# Redesigning an antibody against a Bacillus PqqD family protein

The target is a PqqD family protein from Bacillus, possibly a single domain of it.

Target sequence: MTKYIRNPFVNSRVINNKFYISNHKQGYELNEVSKEIWVLLKNPTSINDITHYIIEEFDGDKDEISKDIEDFIIQLHSKELVDKV

Starting antibody Fv: VH: QVQLQQSGPGLVKPSQTLSLTCGISGDSLSSSSFRWNWLRQSPSRGLEWLGRTGGGSFGENDYAVSMKSRITINPDTSRNQFSLQLNSVTPEDTAVYYCARRGRIPNSPFRPAFDVWGRGTLVTVSS VL: QSVLTQPPSASGTPGQRVTISCSGSSSNIDVANVNWYQQVPGKPPKLLIYYNNERHSGVSDRFSGSKSGTSASLAISGLQSEDEADYYCEAYDLSLPGRVFGGGTKLTVL

The target site is largely helical and acidic, with E32, E36, D49, E56, E57 and loop residue D59 alongside hydrophobic V39, L40, Y53 and F58. Numbering runs sequentially along each chain. All structures and outcomes here are computed, not measured.

## Heavy-chain F58D, F110I, R111Q; light-chain Y92H

Heavy-chain F58, F110 and R111 contact target D61, F58 and E32, respectively. Light-chain Y92 lies against target H52, Y53 and E56. How does this variant's predicted affinity compare with the starting design's?

Result: It falls far short. No reliable pose emerges to explain why.

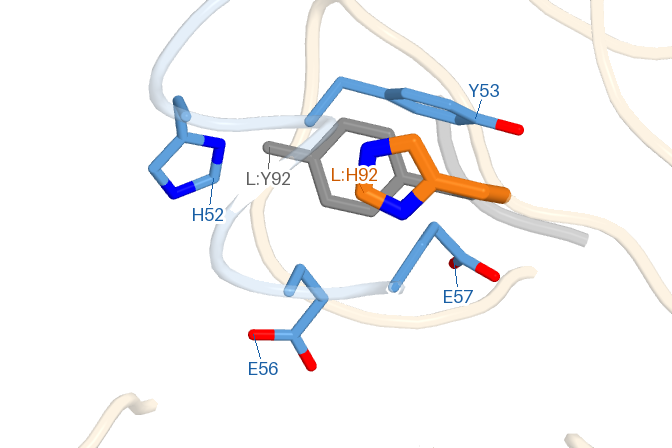
Light-chain Y92H near target H52, Y53 and E56, with the old side chain gray, the new orange and the target blue. Each close-up shows one of several predicted models, with close polar atoms joined by dashes; the text goes by what most predictions agree on, which may be fewer bonds.

## Heavy-chain R35K, F58P; light-chain Y51F, Y92P

Heavy-chain R35 hydrogen-bonds to target I55's backbone, and heavy-chain F58 touches target D61. The tyrosines hydrogen-bond to target E36 and H52. Do these changes reduce predicted binding?

Result: Yes, sharply. The pose is uncertain, but neither tyrosine replacement offers a hydroxyl, which may contribute.

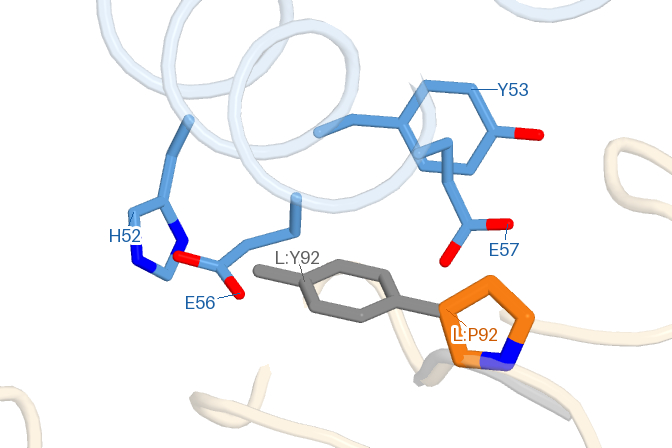
Light-chain Y92P, overlaid on the earlier pose, near target H52 and Y53.

## Heavy-chain R52Q; light-chain Y92L, R99N

All three original residues contact target E56, and light-chain R99 also pairs with target E57. Would replacing them help or hurt the modelled interaction?

Result: Hurt, badly. No dependable pose remains, plausibly because neutral amides cannot replace the arginines' salt bridges.

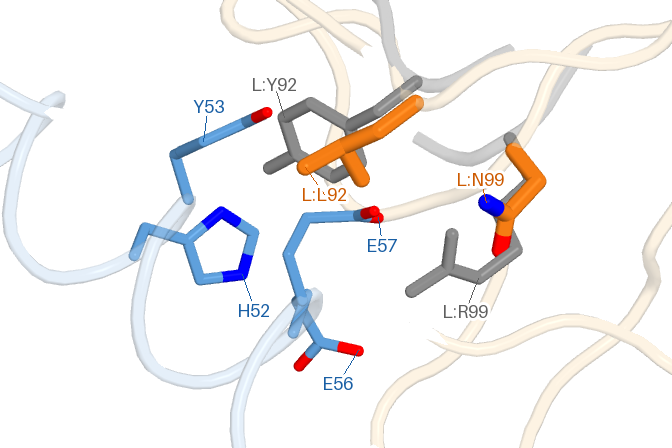
Light-chain Y92L and R99N, overlaid on the earlier pose, near target E56 and E57.

## Heavy-chain R104E; light-chain D30M, A32S, N33A

Heavy-chain R104 pairs with target D59, and light-chain D30 with target K42. Light-chain A32 touches target Y53, which light-chain N33 grazes. Is this variant a poorer predicted binder?

Result: Yes, far poorer. Its placement is unresolved, though glutamate could repel target D59.

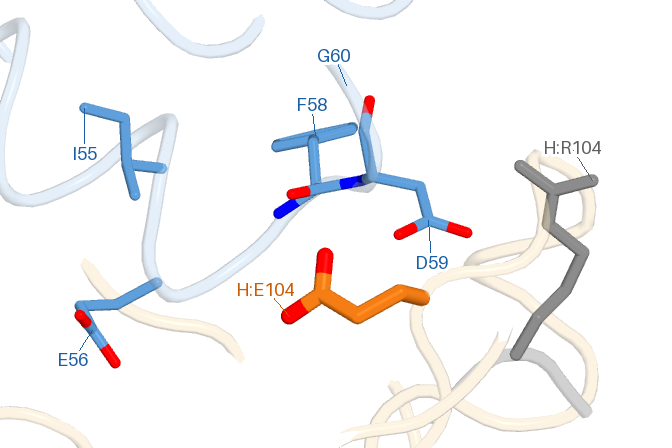
Heavy-chain R104E, overlaid on the earlier pose, near target D59.

## Heavy-chain R35K; light-chain V31Y

The arginine bonds to target I55's backbone, while the valine rests on target V39 and L40. How does predicted affinity compare with the running best?

Result: It falls short, without a trustworthy pose. Tyrosine may be too bulky, or lysine may miss the backbone bond.

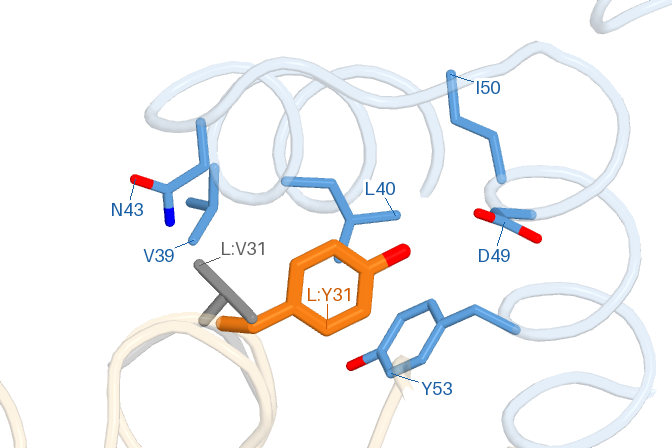
Light-chain V31Y, overlaid on the earlier pose, near target V39 and L40.

## Heavy-chain F58S, P109R, F110R; light-chain A32V

The phenylalanines touch target D61 and F58, the alanine meets target Y53, and the proline has no stable partner. Do these changes reduce predicted binding?

Result: No, they increase it, and this becomes the running best. Heavy-chain R110 forms a salt bridge with target E32, and light-chain V32 keeps the contact with target Y53. Heavy-chain S58 and R109 make no lasting contact. Added positive charge probably suits the acidic site, though no change is tested alone.

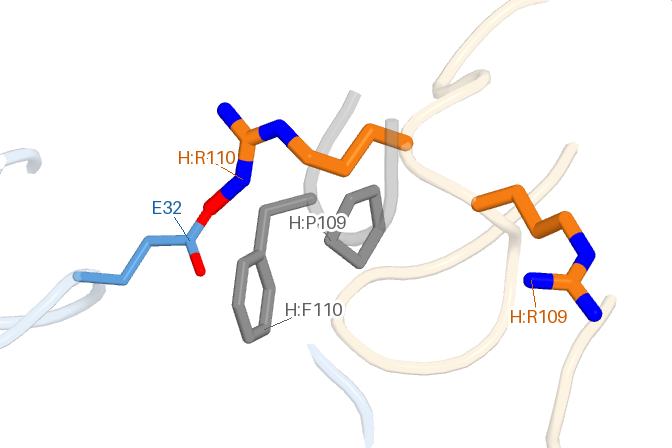
Heavy-chain F110R and P109R with target E32, the old binder overlaid on the new pose.

## Heavy-chain S32A, R104N, I105V; light-chain Y92R

All three heavy-chain residues contact target D59, and the tyrosine lies against target H52, Y53 and E56. Would these changes help or hurt predicted binding?

Result: Hurt, greatly. With no convincing pose, losing a salt bridge and aromatic packing is only a possible explanation.

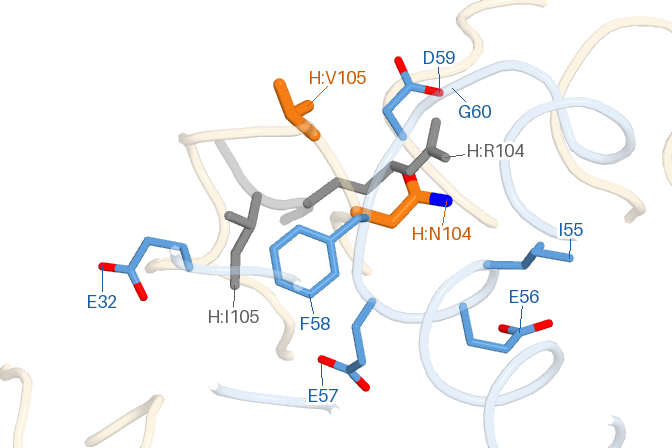
Heavy-chain R104N and I105V near target F58 and D59.

## Heavy-chain R104K; light-chain P97H

The arginine engages target D59 and the backbone of target F58, while the proline touches target H52. Is this variant a poorer predicted binder?

Result: No, a better one, and both changes carry forward. Lysine keeps the salt bridge. Histidine still touches target H52 and adds a hydrogen bond to target D49, which may help offset two lost hydrogen bonds to H52.

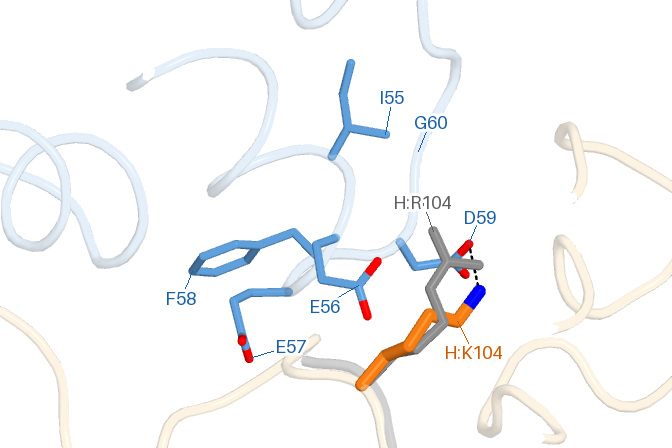
Heavy-chain R104K near target F58 and D59.

## Heavy-chain R52F, R102D

These arginines form salt bridges with target E56 and E57, respectively. How does the variant's predicted affinity compare with the running best?

Result: It falls short. The pose shifts, phenylalanine only brushes target E56, and aspartate sits near that same acid. Repulsion likely replaces attraction.

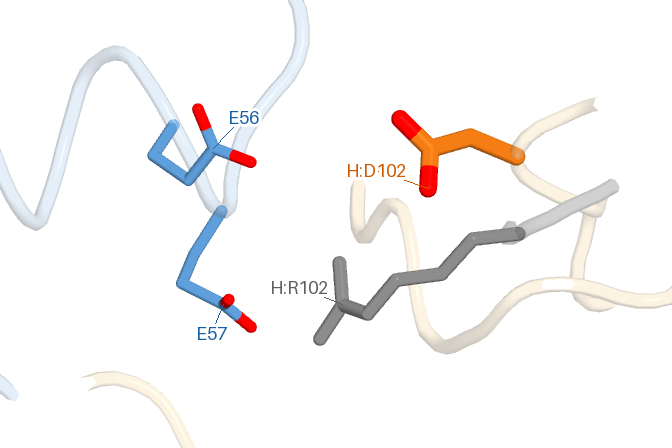
Heavy-chain R102D near target E56 and E57.

## Heavy-chain G54K, K104R; light-chain D93E

Only heavy-chain K104 has a steady partner, target D59. Do these changes reduce predicted binding?

Result: No, they increase it, giving a new running best. The restored arginine pairs with target D59, the new lysine skims target I55 and G60, and the glutamate finds no stable partner. The benefit may be indirect, as heavy-chain R110 and R111 gain salt bridges to target E36 and D59.

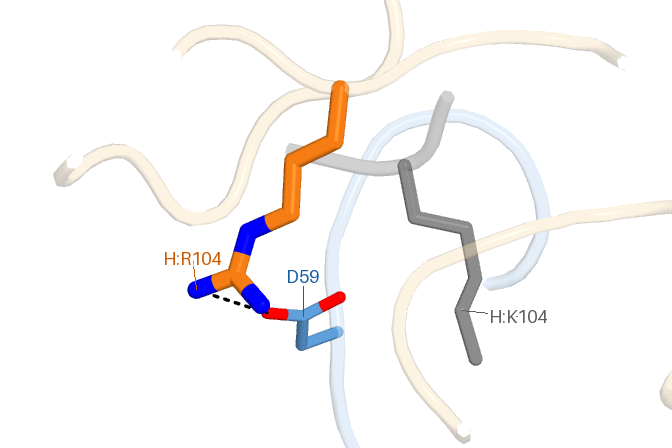
Heavy-chain K104R with target D59, the old binder overlaid on the new pose.

## Heavy-chain S33Q, S108H; light-chain Y51H, L94K

The serines make little contact. The tyrosine now hydrogen-bonds to target E57, and the leucine nestles against target L40, D49 and Y53. Would these changes help or hurt the modelled interaction?

Result: Hurt, severely. Only the lysine engages, contacting target L40 and T45. Its new hydrogen bonds apparently cannot offset lost contacts with target Y53, E57 and D59.

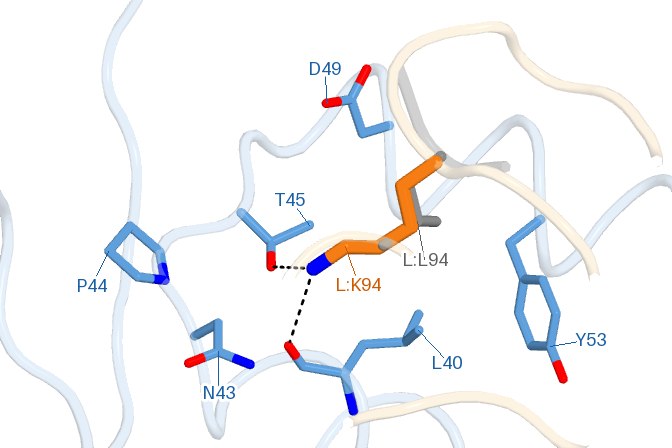
Light-chain L94K near target L40, T45 and Y53.

## Heavy-chain R110K, R111Y; light-chain Y51F, L94I

Heavy-chain R110 pairs with target E32, E36 and E57, and its neighbor with target D59. The tyrosine bonds to target E57, and the leucine touches target L40, D49 and Y53. Is this variant a poorer predicted binder?

Result: No, about equivalent, so the running best stays. Lysine retains the bridge to target E36, phenylalanine loses contact, and isoleucine keeps target L40 and D49. Heavy-chain Y111 contacts target E57, F58 and D59, perhaps balancing the losses.

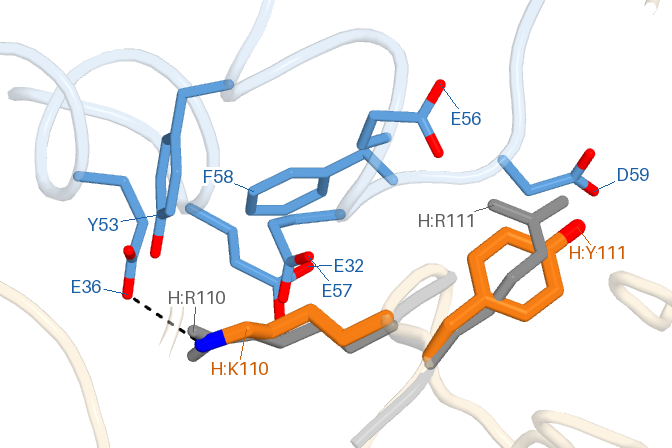
Heavy-chain R110K and R111Y near target E36, F58 and D59.

## Heavy-chain R52P; light-chain L94N, S95D, R99W

The arginines pair with target E56 and E57, the leucine covers the patch around target L40, and the serine grazes target D49. How does predicted affinity compare with the running best?

Result: It falls far short, with no reliable pose. Removing two positive charges and adding an acid probably suits this surface poorly.

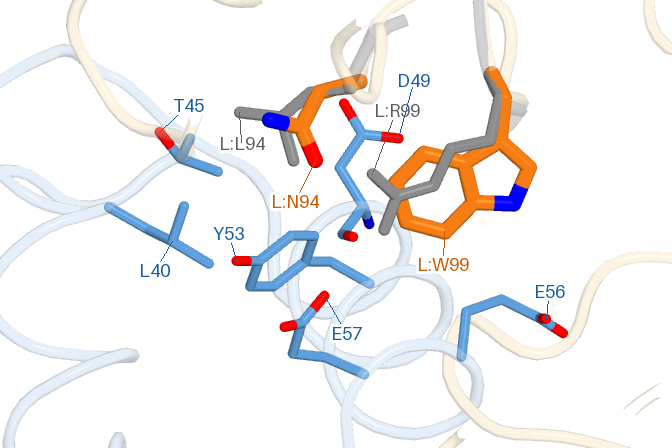
Light-chain L94N and R99W, overlaid on the earlier pose, near target L40 and E57.

## Heavy-chain R109G; light-chain D30W, L94A

The arginine now contacts target D59, the aspartate target K42 and N43, and the leucine target L40, D49 and Y53. Do these changes reduce predicted binding?

Result: Yes, greatly. The pose is unresolved, but lost charge pairing and reduced packing are plausible causes.

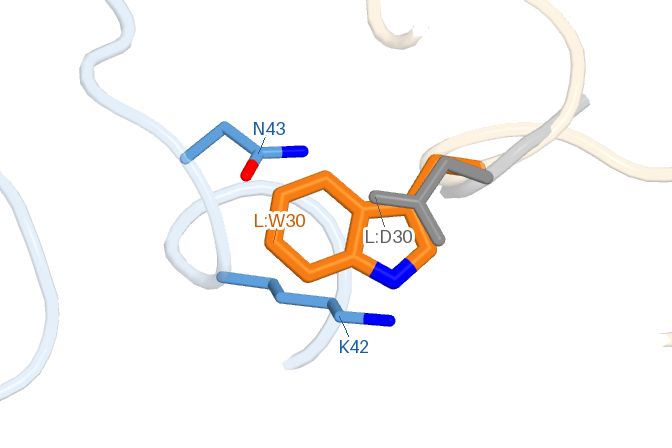
Light-chain D30W, overlaid on the earlier pose, near target K42 and N43.

## Heavy-chain R104Y, R109N; light-chain L94Y

Both arginines contact target D59, while the leucine meets target L40, D49 and Y53. Would these changes help or hurt predicted binding?

Result: Hurt, badly. Light-chain Y94 keeps its partners, but heavy-chain Y104 offers target D59 only a hydrogen bond, and the asparagine disengages. Weaker charge attraction is a likely reason.

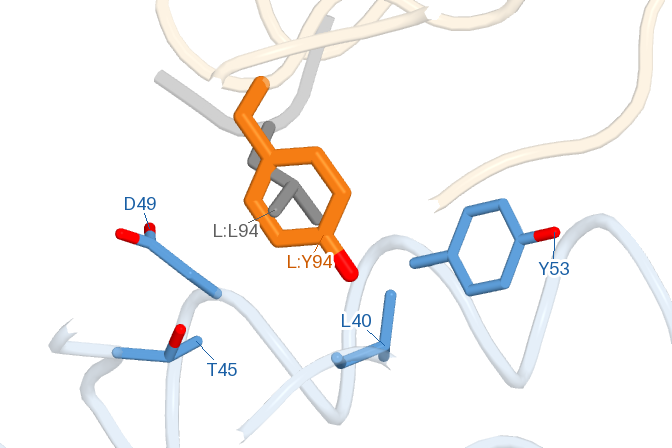
Light-chain L94Y near target L40, D49 and Y53.

## Heavy-chain S32D, K54H; light-chain Y92N, L94T

The serine grazes target D59 and the lysine target I55 and G60, while both light-chain residues lean on target Y53. Is this variant a poorer predicted binder?

Result: Yes, far poorer, and the pose shifts. Aspartate approaches target D59, asparagine keeps target Y53 but loses E56, and histidine and threonine make only glancing contacts. Repulsion and looser packing may both matter.

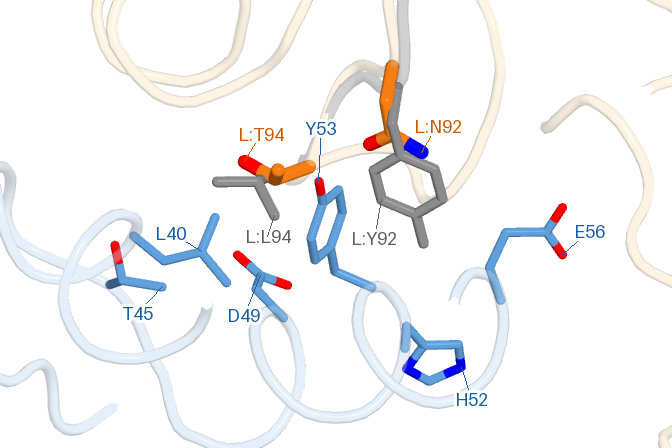
Light-chain L94T and Y92N near target L40, Y53 and E56.

## Light-chain V31I, V32T

The first valine touches target V39, L40 and K42, and the second target Y53. How does predicted affinity compare with the running best?

Result: It falls far short. Isoleucine keeps its partners, threonine only skims target Y53, and light-chain Y92 loses target E56. Threonine's polarity may loosen packing, but these modest differences do not fully explain the drop.

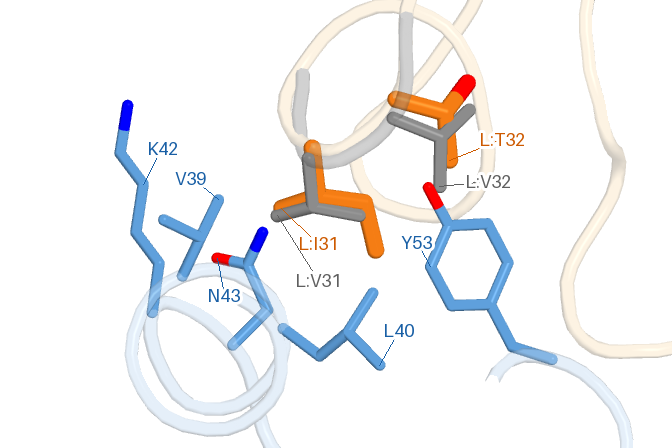
Light-chain V31I and V32T near target V39, L40 and Y53.

## What this target wants from a binder

The overall best design carries heavy-chain G54K, F58S, P109R and F110R with light-chain A32V, D93E and P97H. It is predicted to bind far better than the start, with a confidently modelled interface.

Final sequence: VH: QVQLQQSGPGLVKPSQTLSLTCGISGDSLSSSSFRWNWLRQSPSRGLEWLGRTKGGSSGENDYAVSMKSRITINPDTSRNQFSLQLNSVTPEDTAVYYCARRGRIPNSRRRPAFDVWGRGTLVTVSS VL: QSVLTQPPSASGTPGQRVTISCSGSSSNIDVVNVNWYQQVPGKPPKLLIYYNNERHSGVSDRFSGSKSGTSASLAISGLQSEDEADYYCEAYELSLHGRVFGGGTKLTVL

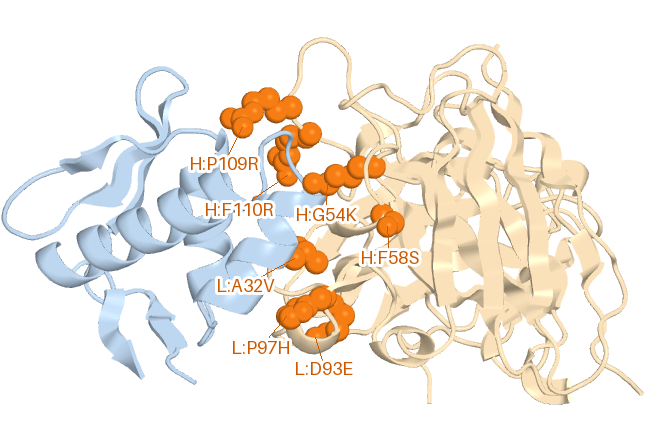
The final complex, with the target pale blue, the binder pale orange and side chains differing from the start as orange spheres.

The predictions favor positive side chains facing the target's acids. Arginines at heavy-chain 52, 102, 104, 110 and 111 and light-chain 99 together engage target E32, E36, E56, E57 and D59. Alongside other changes, the heavy chain tolerates lysine at 104 or 110 and tyrosine at 111.

On the light chain, they favor valines at 31 and 32, tyrosine at 92 and leucine or possibly isoleucine at 94, covering target V39, L40 and Y53. Light-chain D30 and H97 add polar contacts with target K42 and D49.

They disfavor acids near target E56 or D59, stripping several salt bridges, and polar replacements at light-chain 32, 92 or 94. Because every variant combines changes, each single-position preference remains an inference.